Target, ribosome-binding factor A from Thermodesulfobacteriota: MHYRHLRVAELIKEALGLILLEDIRDPDLQGLITISEVEVTPDLKRARVYYRVHGEDEEWARAERGFKRARKYIRHLIGEHVFLKYIPEIDFFPDRRPEDLEKFEKVFRDLSYGKDQEDS

Starting antibody Fv: VH: QVQLVQSGAEVKKPGASVKVSCKAFGYTFTDDFIHWVRQAPGQGLEWVGWINPLIGYAKYAQKFQGRVTMTRDTSISTAYMELSRLRSDDTAVYYCARDAGYFYSAAMDVWGQGTMVTVSS VL: DIQMTQSPSSVSASVGDRVTIACRASQDIGINLNWYQQRPGKAPQLLIYAASSLQSGVPSRFSGSGSGTDFTLTINSLQPEDFATYYCQQHTHGLSTFGGGTKLEIK

Computed backbone of the complex, before any changes:
């Protein structure tokens, strides 16, 4: 079904939000981390998880280490939250685009004096 | 040494509120969750909730939802639990405890000394 | 909510005895179970985490086992300082629950 992998991606994204907020105790994953997107392959075997860290480069580096260390455990927790016959293998990728754009726009906003361009 | 030090005993009337403090020493306060657990005289342990002190997010046991608020002040490494609309059956020792993230089990490895809250008319 | 049932509620034993305390979860919690000791007038102290892992500084006469729904705490060669109340605690889906406790009395 061409919609199955999209539904699985939605379920995984929702589960990951709760897992990070309420279940994970790894100190490197305790910061303000959001899941921006989850992409699941049509065969349902792999999931690409894109995350965003609200902080400086050190917080991003901590998150990278935390996700690498906790990958298998997070996959296990997803299996406890979603009732799927097969839980995809999970890979984590930083999504720096919105944060990098926001930082860049802030610098230009400060220089432009009186023009306010909201991120959107 | 890792230590949690709580505020002193409180005596309150029914309908009042109480705010208990828990100051952390000897570790990075924002790394580990803080739980609140109470124990009525002669009774067992009852989990009240936890707070992530880094981001300020808290979760409460259903029994306390709507009456408890957990907060923190990271500048002084202190967590707070406020319980409102107090009843006589809220009389208990209130503990804070550090959750050091041992293998995702939420094990509470360091406990405060406890704060006795007495609710009497 | 996950319910935790401890048994027995109390037990009397002699120094040197082997004591076993049980904890049962209302649903599968994997190994997400911790054990605490509370001596009279004191705050609880962590003994066992993740069902079977011994906390630093805890004597080796304490051991934990189990997974899923059924867990045990065992004290081999009971000592006078082991007079206390013992609690199990689970944590799943952001919520914790304690068992009702087991009071261990030394004869």
């Amino acid at each position: 079904m061409h919609y199955r992998h999209l539904r699985v991606a939605e379920l995984i994204k929702e589960a990951l939000g709760l897992i990070l907020l309420e279940d994970i105790r790894d100190p490197d994953l305790q910061g303000l981390i959001t899941i921006s997107e989850v992409e699941v392959t049509p065969d349902l075997k792999r999931a690409r998880v894109y995350y965003r860290v609200h902080g400086e480069d050190e917080e991003w580096a901590r998150a990278e280490r935390g996700f690498k260390r906790a990958r298998k455990y997070i996959r296990h927790l997803i299996g406890e939250h979603v009732f799927l016959k097969y839980i995809p293998e999970i890979d984590f990728f930083p999504d720096r685009r919105p944060e990098d754009l926001e930082k860049f726009e802030k610098v230009f906003r400060d220089l432009s004096y009186g023009k306010d361009q909201e991120d959107s | 040494q890792v230590q949690l030090v709580q505020s002193g005993a409180e005596v309150k009337k029914p309908g009042a509120s109480v705010k208990v403090s828990c100051k952390a020493f000897g570790y990075t306060f924002t790394d580990d969750f803080i739980h609140w657990v109470r124990q009525a005289p002669g009774q067992g342990l009852e989990w009240v909730g936890w707070i992530n002190p880094l981001i300020g997010y808290a979760k409460y046991a259903q029994k306390f939802q709507g009456r408890v608020t957990m907060t923190r002040d990271t500048s002084i490494s202190t967590a707070y639990m406020e319980l409102s609309r107090l009843r006589s059956d809220d009389t208990a020792v209130y503990y804070c405890a550090r959750d050091a993230g041992y293998f995702y089990s939420a094990a509470m490895d360091v406990w405060g000394q406890g704060t006795m809250v007495t609710v009497s008319s | 909510d996950i319910q935790m049932t401890q048994s027995p509620s109390s037990v009397s034993a002699s120094v040197g005895d082997r004591v076993t305390i049980a904890c049962r979860a209302s649903q599968d919690i994997g190994i997400n179970l911790n054990w605490y000791q509370q001596r009279p007038g004191k705050a609880p102290q962590l003994l066992i985490y993740a069902a079977s892992s011994l906390q630093s500084g805890v004597p080796s006469r304490f051991s934990g086992s189990g997974s899923g729904t059924d867990f045990t705490l065992t004290i081999n060669s009971l000592q006078p300082e082991d007079f206390a109340t013992y609690y199990c605690q689970q944590h799943t889906h952001g919520l914790s629950t304690f068992g009702g406790g087991t009071k261990l009395e030394i004869k």

Heavy chain (HC) and light chain (LC) residues were numbered sequentially along each chain. Structures and outcomes were computed rather than measured, with each effect judged from a predicted interface.

The site comprised a stretch running from helix into loop, around target L21 to L32, and a helical surface bearing target Y73, E80 and H81. In the starting model, HC K59, D99 and D31 formed salt bridges with target E22, R25 and R62, respectively. HC aromatic residues packed around target E22 and R25, while CDR-L3 lay against target D23.

## Mutant 1: LC 94

The form carrying G to D at LC position 94 was predicted to perform far worse than the starting design. The CDR-L3 glycine had made a backbone hydrogen bond to target D23. The mutant could not be placed reliably on the target, leaving its contacts uncertain. Aspartate may have crowded this close approach or repelled target D23.

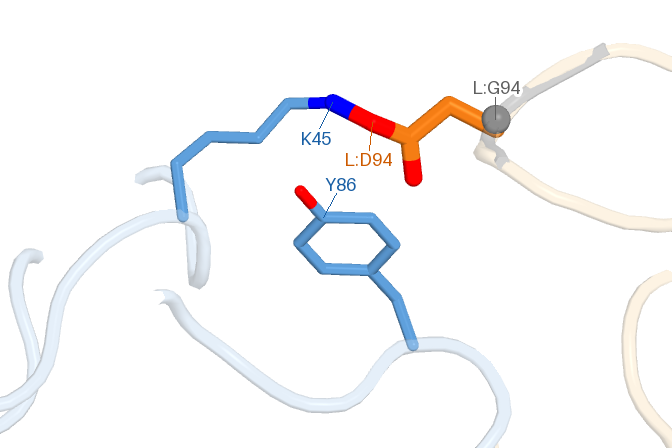
G (gray) to D (orange) at LC position 94, with target K45 and Y86 in blue and the old binder laid onto the new pose. In every panel, a dashed line is a polar contact in that particular model; some don't hold up in repeat predictions, and the text doesn't count them.

## Mutant 2: LC 30

For modelled binding, G to Y at LC position 30 was beneficial. Glycine had made no steady contact from this CDR-L1 position, whereas tyrosine packed against target Y73 and H76, plausibly covering helical surface that glycine could not reach. Elsewhere, HC F103 gained contact with target D26, and LC H93 lost its packing against target E80. This mutant became the running best.

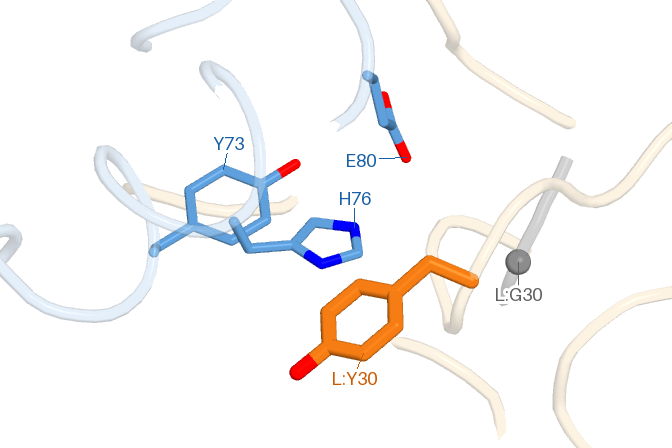
G to Y at LC position 30, with target Y73, H76 and E80.

## Mutant 3: HC 104

The predicted affinity with Y to R at HC position 104 trailed that of the running best. Arginine kept this CDR-H3 position against target Y73 and added a backbone hydrogen bond to it. However, neighboring HC F103 lost its packing against target A70 and Y73, suggesting that the ring at 104 had helped seat the loop.

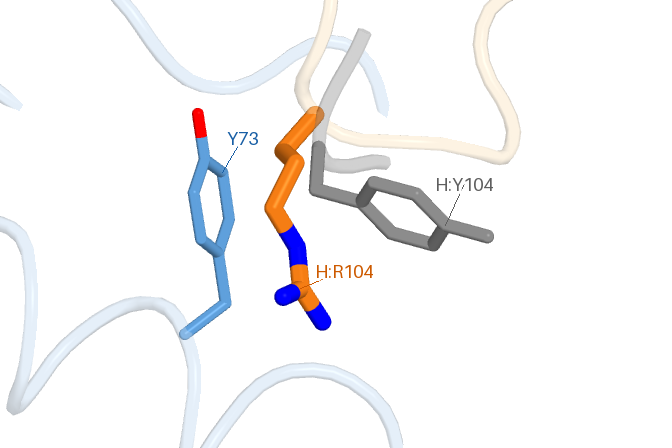
Y to R at HC position 104, with target Y73.

## Mutant 4: LC 93

With H to G at LC position 93, predicted binding deteriorated. The backbone hydrogen bond to target D23 survived, but packing against target H81 disappeared with the histidine ring. HC N52 also lost its hydrogen bond to target Q30. Both the missing contacts and a more flexible CDR-L3 could have contributed.

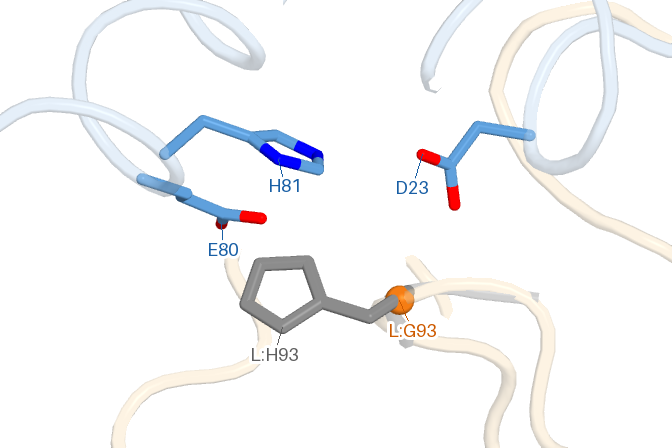
H to G at LC position 93, with target D23, E80 and H81.

## Mutant 5: HC 101

Introducing G to H at HC position 101 impaired modelled binding. The CDR-H3 glycine had only grazed target R25, D26 and P27, while histidine packed against R25, P27 and Q30. That gain was apparently outweighed by losses nearby: HC D31 gave up its contact with target P27 and its salt bridge to R62, and HC N52 its hydrogen bond to target Q30.

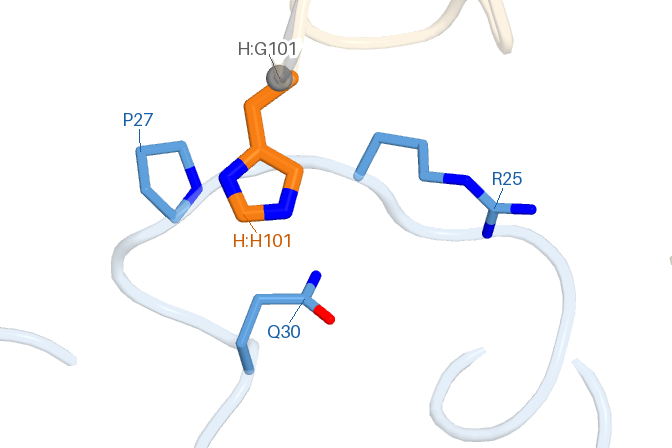
G to H at HC position 101, with target R25, P27 and Q30 and the old binder laid onto the new pose.

## Mutant 6: HC 103

After F to R at HC position 103, the predicted hold on the target was neither clearly tighter nor looser. Phenylalanine in CDR-H3 had rested against target D26, R69, A70 and Y73, whereas arginine only brushed the last three. The ring's broad contact therefore seemed to bring little net benefit. The mutation was not carried forward.

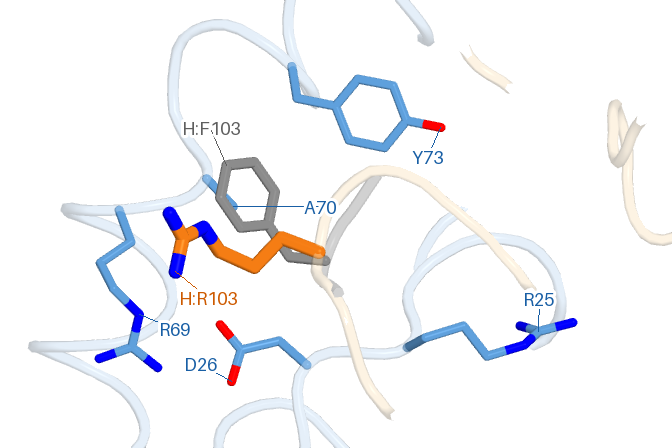
F to R at HC position 103, with target R25, D26, R69, A70 and Y73.

## Mutant 7: LC 30

The form with Y to T at LC position 30 was predicted to perform worse than the running best. Threonine still reached target H76 but no longer packed against Y73, and HC L54 lost contact with target G31. A short side chain seemed unable to span both target rings, and tyrosine stayed.

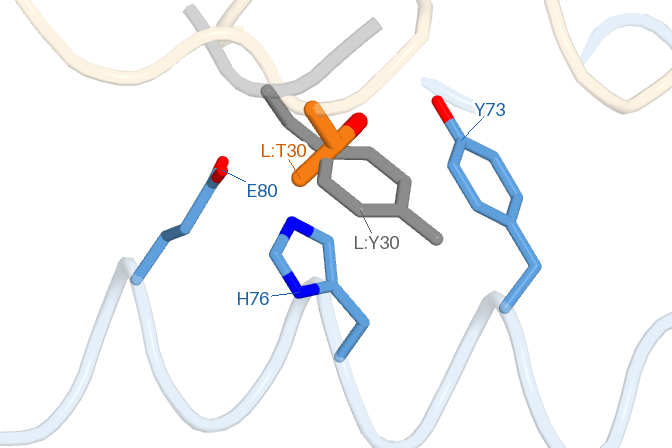
Y to T at LC position 30, with target Y73, H76 and E80.

## Mutant 8: HC 103

For computed binding, F to L at HC position 103 was beneficial. Leucine retained the packing against target A70 and Y73 while giving up D26 and R69. A smaller hydrophobic side chain may have fitted this patch more comfortably than the ring, while supplying packing that arginine had lacked. Leucine joined LC Y30 in the running best.

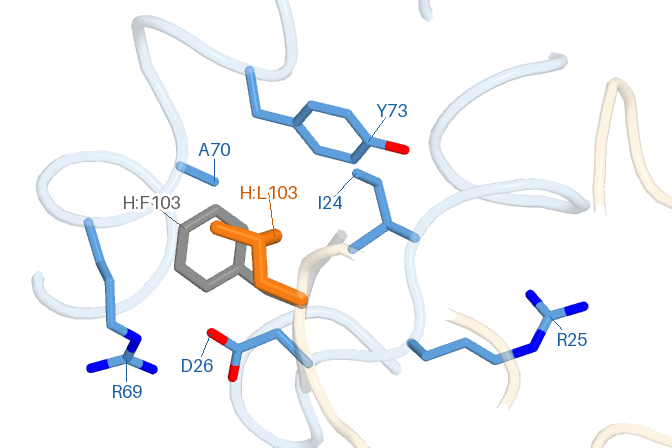
F to L at HC position 103, with target I24, R25, D26, R69, A70 and Y73.

## Mutant 9: HC 101

The affinity predicted for G to Q at HC position 101 fell far below that of the running best. Glycine had skimmed target R25, D26 and P27, but the glutamine mutant yielded no dependable binding geometry. A lack of room beside the target loop was plausible, though there were no reliable contacts to confirm it.

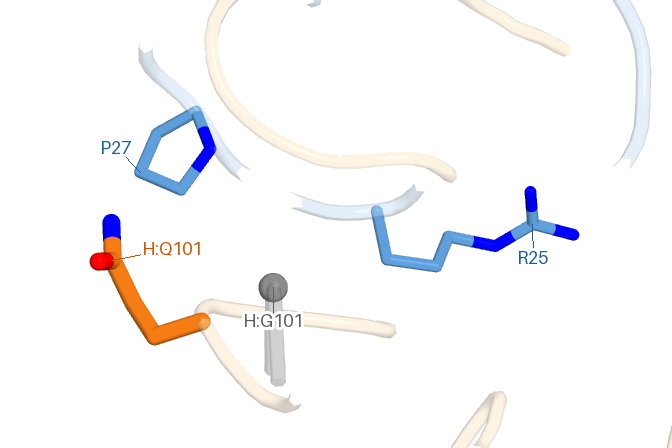
G to Q at HC position 101, with target R25 and P27.

## Mutant 10: LC 32

With N to R at LC position 32, predicted binding improved. Asparagine in CDR-L1 had formed a hydrogen bond to target Y73. Arginine preserved that bond and added a salt bridge to target E80, which also gained a hydrogen bond from LC H93. Its length and positive charge probably let it serve both partners. The mutation was added to the running best.

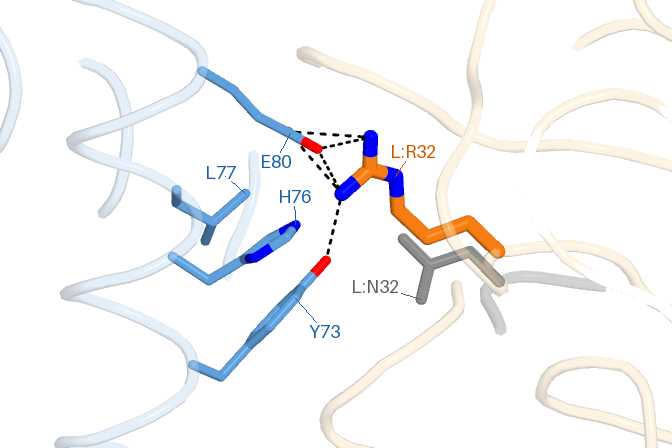
N to R at LC position 32, with target Y73, H76, L77 and E80.

## Mutant 11: HC 33

Introducing F to W at HC position 33 had no clear effect on modelled binding. The CDR-H1 phenylalanine had lain against target R25 and Q30; tryptophan packed against E22 and R25 and hydrogen-bonded to Q30. HC S105 and A106 gained contacts with target R25, while LC H91 switched its hydrogen bond from target R25 to the E22 backbone. The rearrangement looked like an even trade, and phenylalanine stayed.

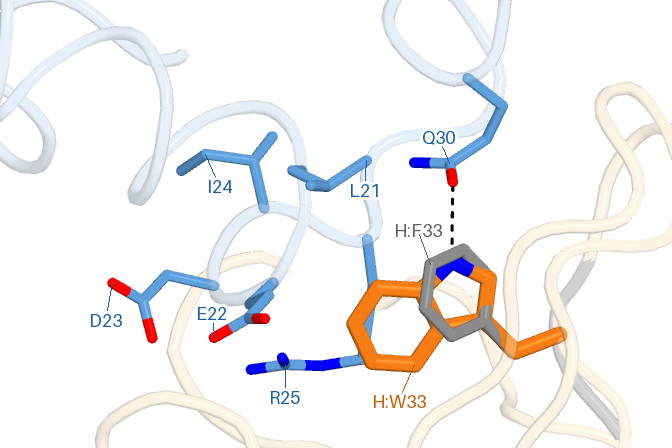
F to W at HC position 33, with target L21 through R25 and Q30.

## Mutant 12: HC 101

After G to D at HC position 101, the predicted hold on the target was far looser. Of glycine's light contacts with target R25, D26 and P27, aspartate retained only the first. HC N52 gained a hydrogen bond to the backbone of target Q30, but HC L103 lost its packing against target A70 and Y73. The added side chain may have unseated CDR-H3.

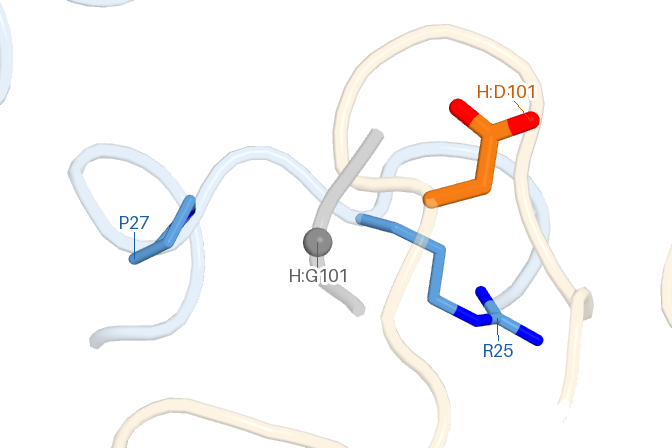
G to D at HC position 101, with target R25 and P27.

## Mutant 13: HC 103

The form with L to F at HC position 103 was predicted to perform worse than the running best. Leucine had packed against target A70 and Y73, but the restored ring engaged only Y73. The preference for leucine thus held with LC R32 present, again suggesting a better fit for the smaller side chain.

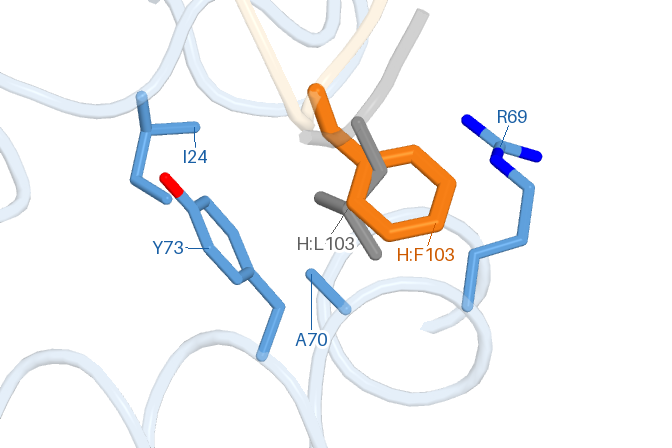
L to F at HC position 103, with target I24, R69, A70 and Y73.

## Mutant 14: HC 101

For modelled binding, G to E at HC position 101 was strongly detrimental. Glutamate packed against target P27, where glycine had lightly touched R25 through P27. These contacts did not explain so large a drop. Repulsion from target D26 was possible, but neutral glutamine had also fared badly, pointing toward a need for glycine's small size or backbone freedom.

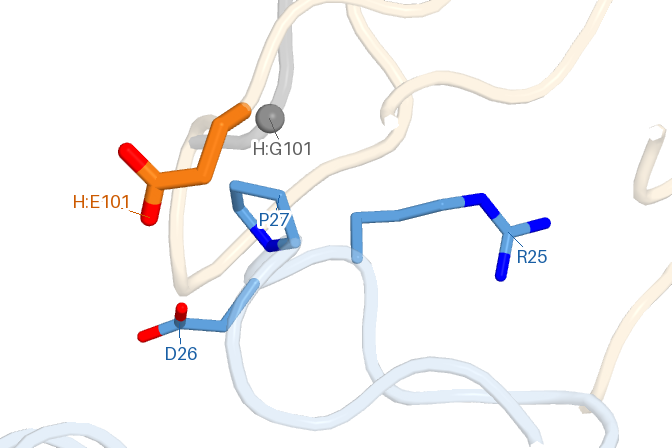
G to E at HC position 101, with target R25, D26 and P27.

## Mutant 15: HC 104

The predicted affinity with Y to F at HC position 104 roughly equalled that of the running best. Both rings packed against target Y73. Together with the arginine result, this suggested that the aromatic ring mattered and its hydroxyl was dispensable. Tyrosine was retained.

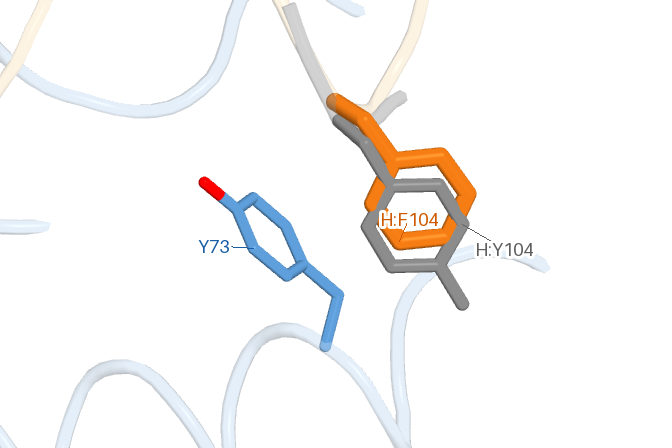
Y to F at HC position 104, with target Y73.

## Mutant 16: HC 55

With I to V at HC position 55, predicted binding remained about the same. Isoleucine in CDR-H2 had made only glancing contact with target L21, and valine packed against target L32 instead. Either branched hydrophobic residue seemed adequate, and isoleucine stayed.

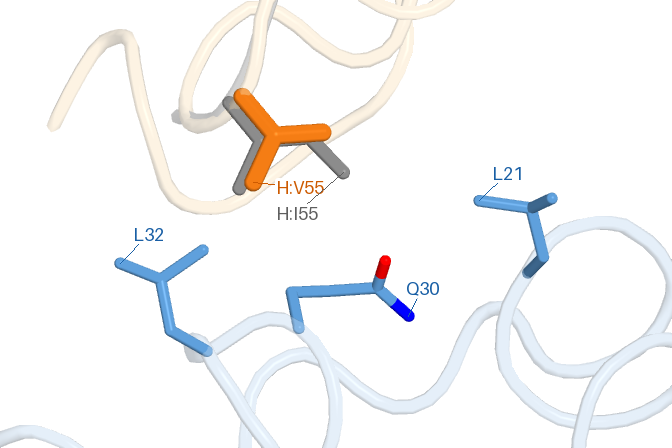
I to V at HC position 55, with target L21, Q30 and L32.

## Final design

The best design was mutant 10, which combined G to Y at LC position 30, F to L at HC position 103 and N to R at LC position 32. It was predicted to bind far better than the start, and its interface was modelled with confidence.

Final sequence: VH: QVQLVQSGAEVKKPGASVKVSCKAFGYTFTDDFIHWVRQAPGQGLEWVGWINPLIGYAKYAQKFQGRVTMTRDTSISTAYMELSRLRSDDTAVYYCARDAGYLYSAAMDVWGQGTMVTVSS VL: DIQMTQSPSSVSASVGDRVTIACRASQDIYIRLNWYQQRPGKAPQLLIYAASSLQSGVPSRFSGSGSGTDFTLTINSLQPEDFATYYCQQHTHGLSTFGGGTKLEIK

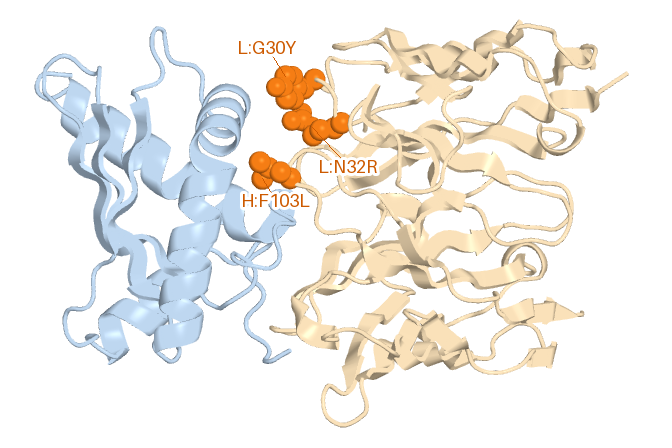
The whole final complex, with the target pale blue, the binder pale orange and side chains that differ from the start as orange spheres.

## What the predictions favored

On the helical surface, the predictions favored surrounding target Y73: tyrosine at LC 30 reaching across to target H76, a compact hydrophobic leucine at HC 103 beside target A70, and an aromatic ring at HC 104. Arginine at LC 32 linked target Y73 to E80, and histidine at LC 93 covered target H81.

The final model also kept the salt bridges from HC D31, K59 and D99, the aromatic packing of HC W50 and Y57 against target E22, and hydrogen bonds from HC N52 to target Q30 and LC H91 to target R25. These binder positions were never mutated, so their importance was inferred from contacts alone. HC 33 and HC 55 each tolerated a conservative replacement.

The predictions disfavored shortening LC 30 or LC 93 and placing arginine at HC 104. The heaviest penalties came from replacing glycines that lay close to the target: LC G94 with aspartate, and HC G101 with glutamine, aspartate or glutamate. Even histidine at HC 101, despite adding contacts of its own, weakened predicted binding, so glycine remained the favored residue at both positions.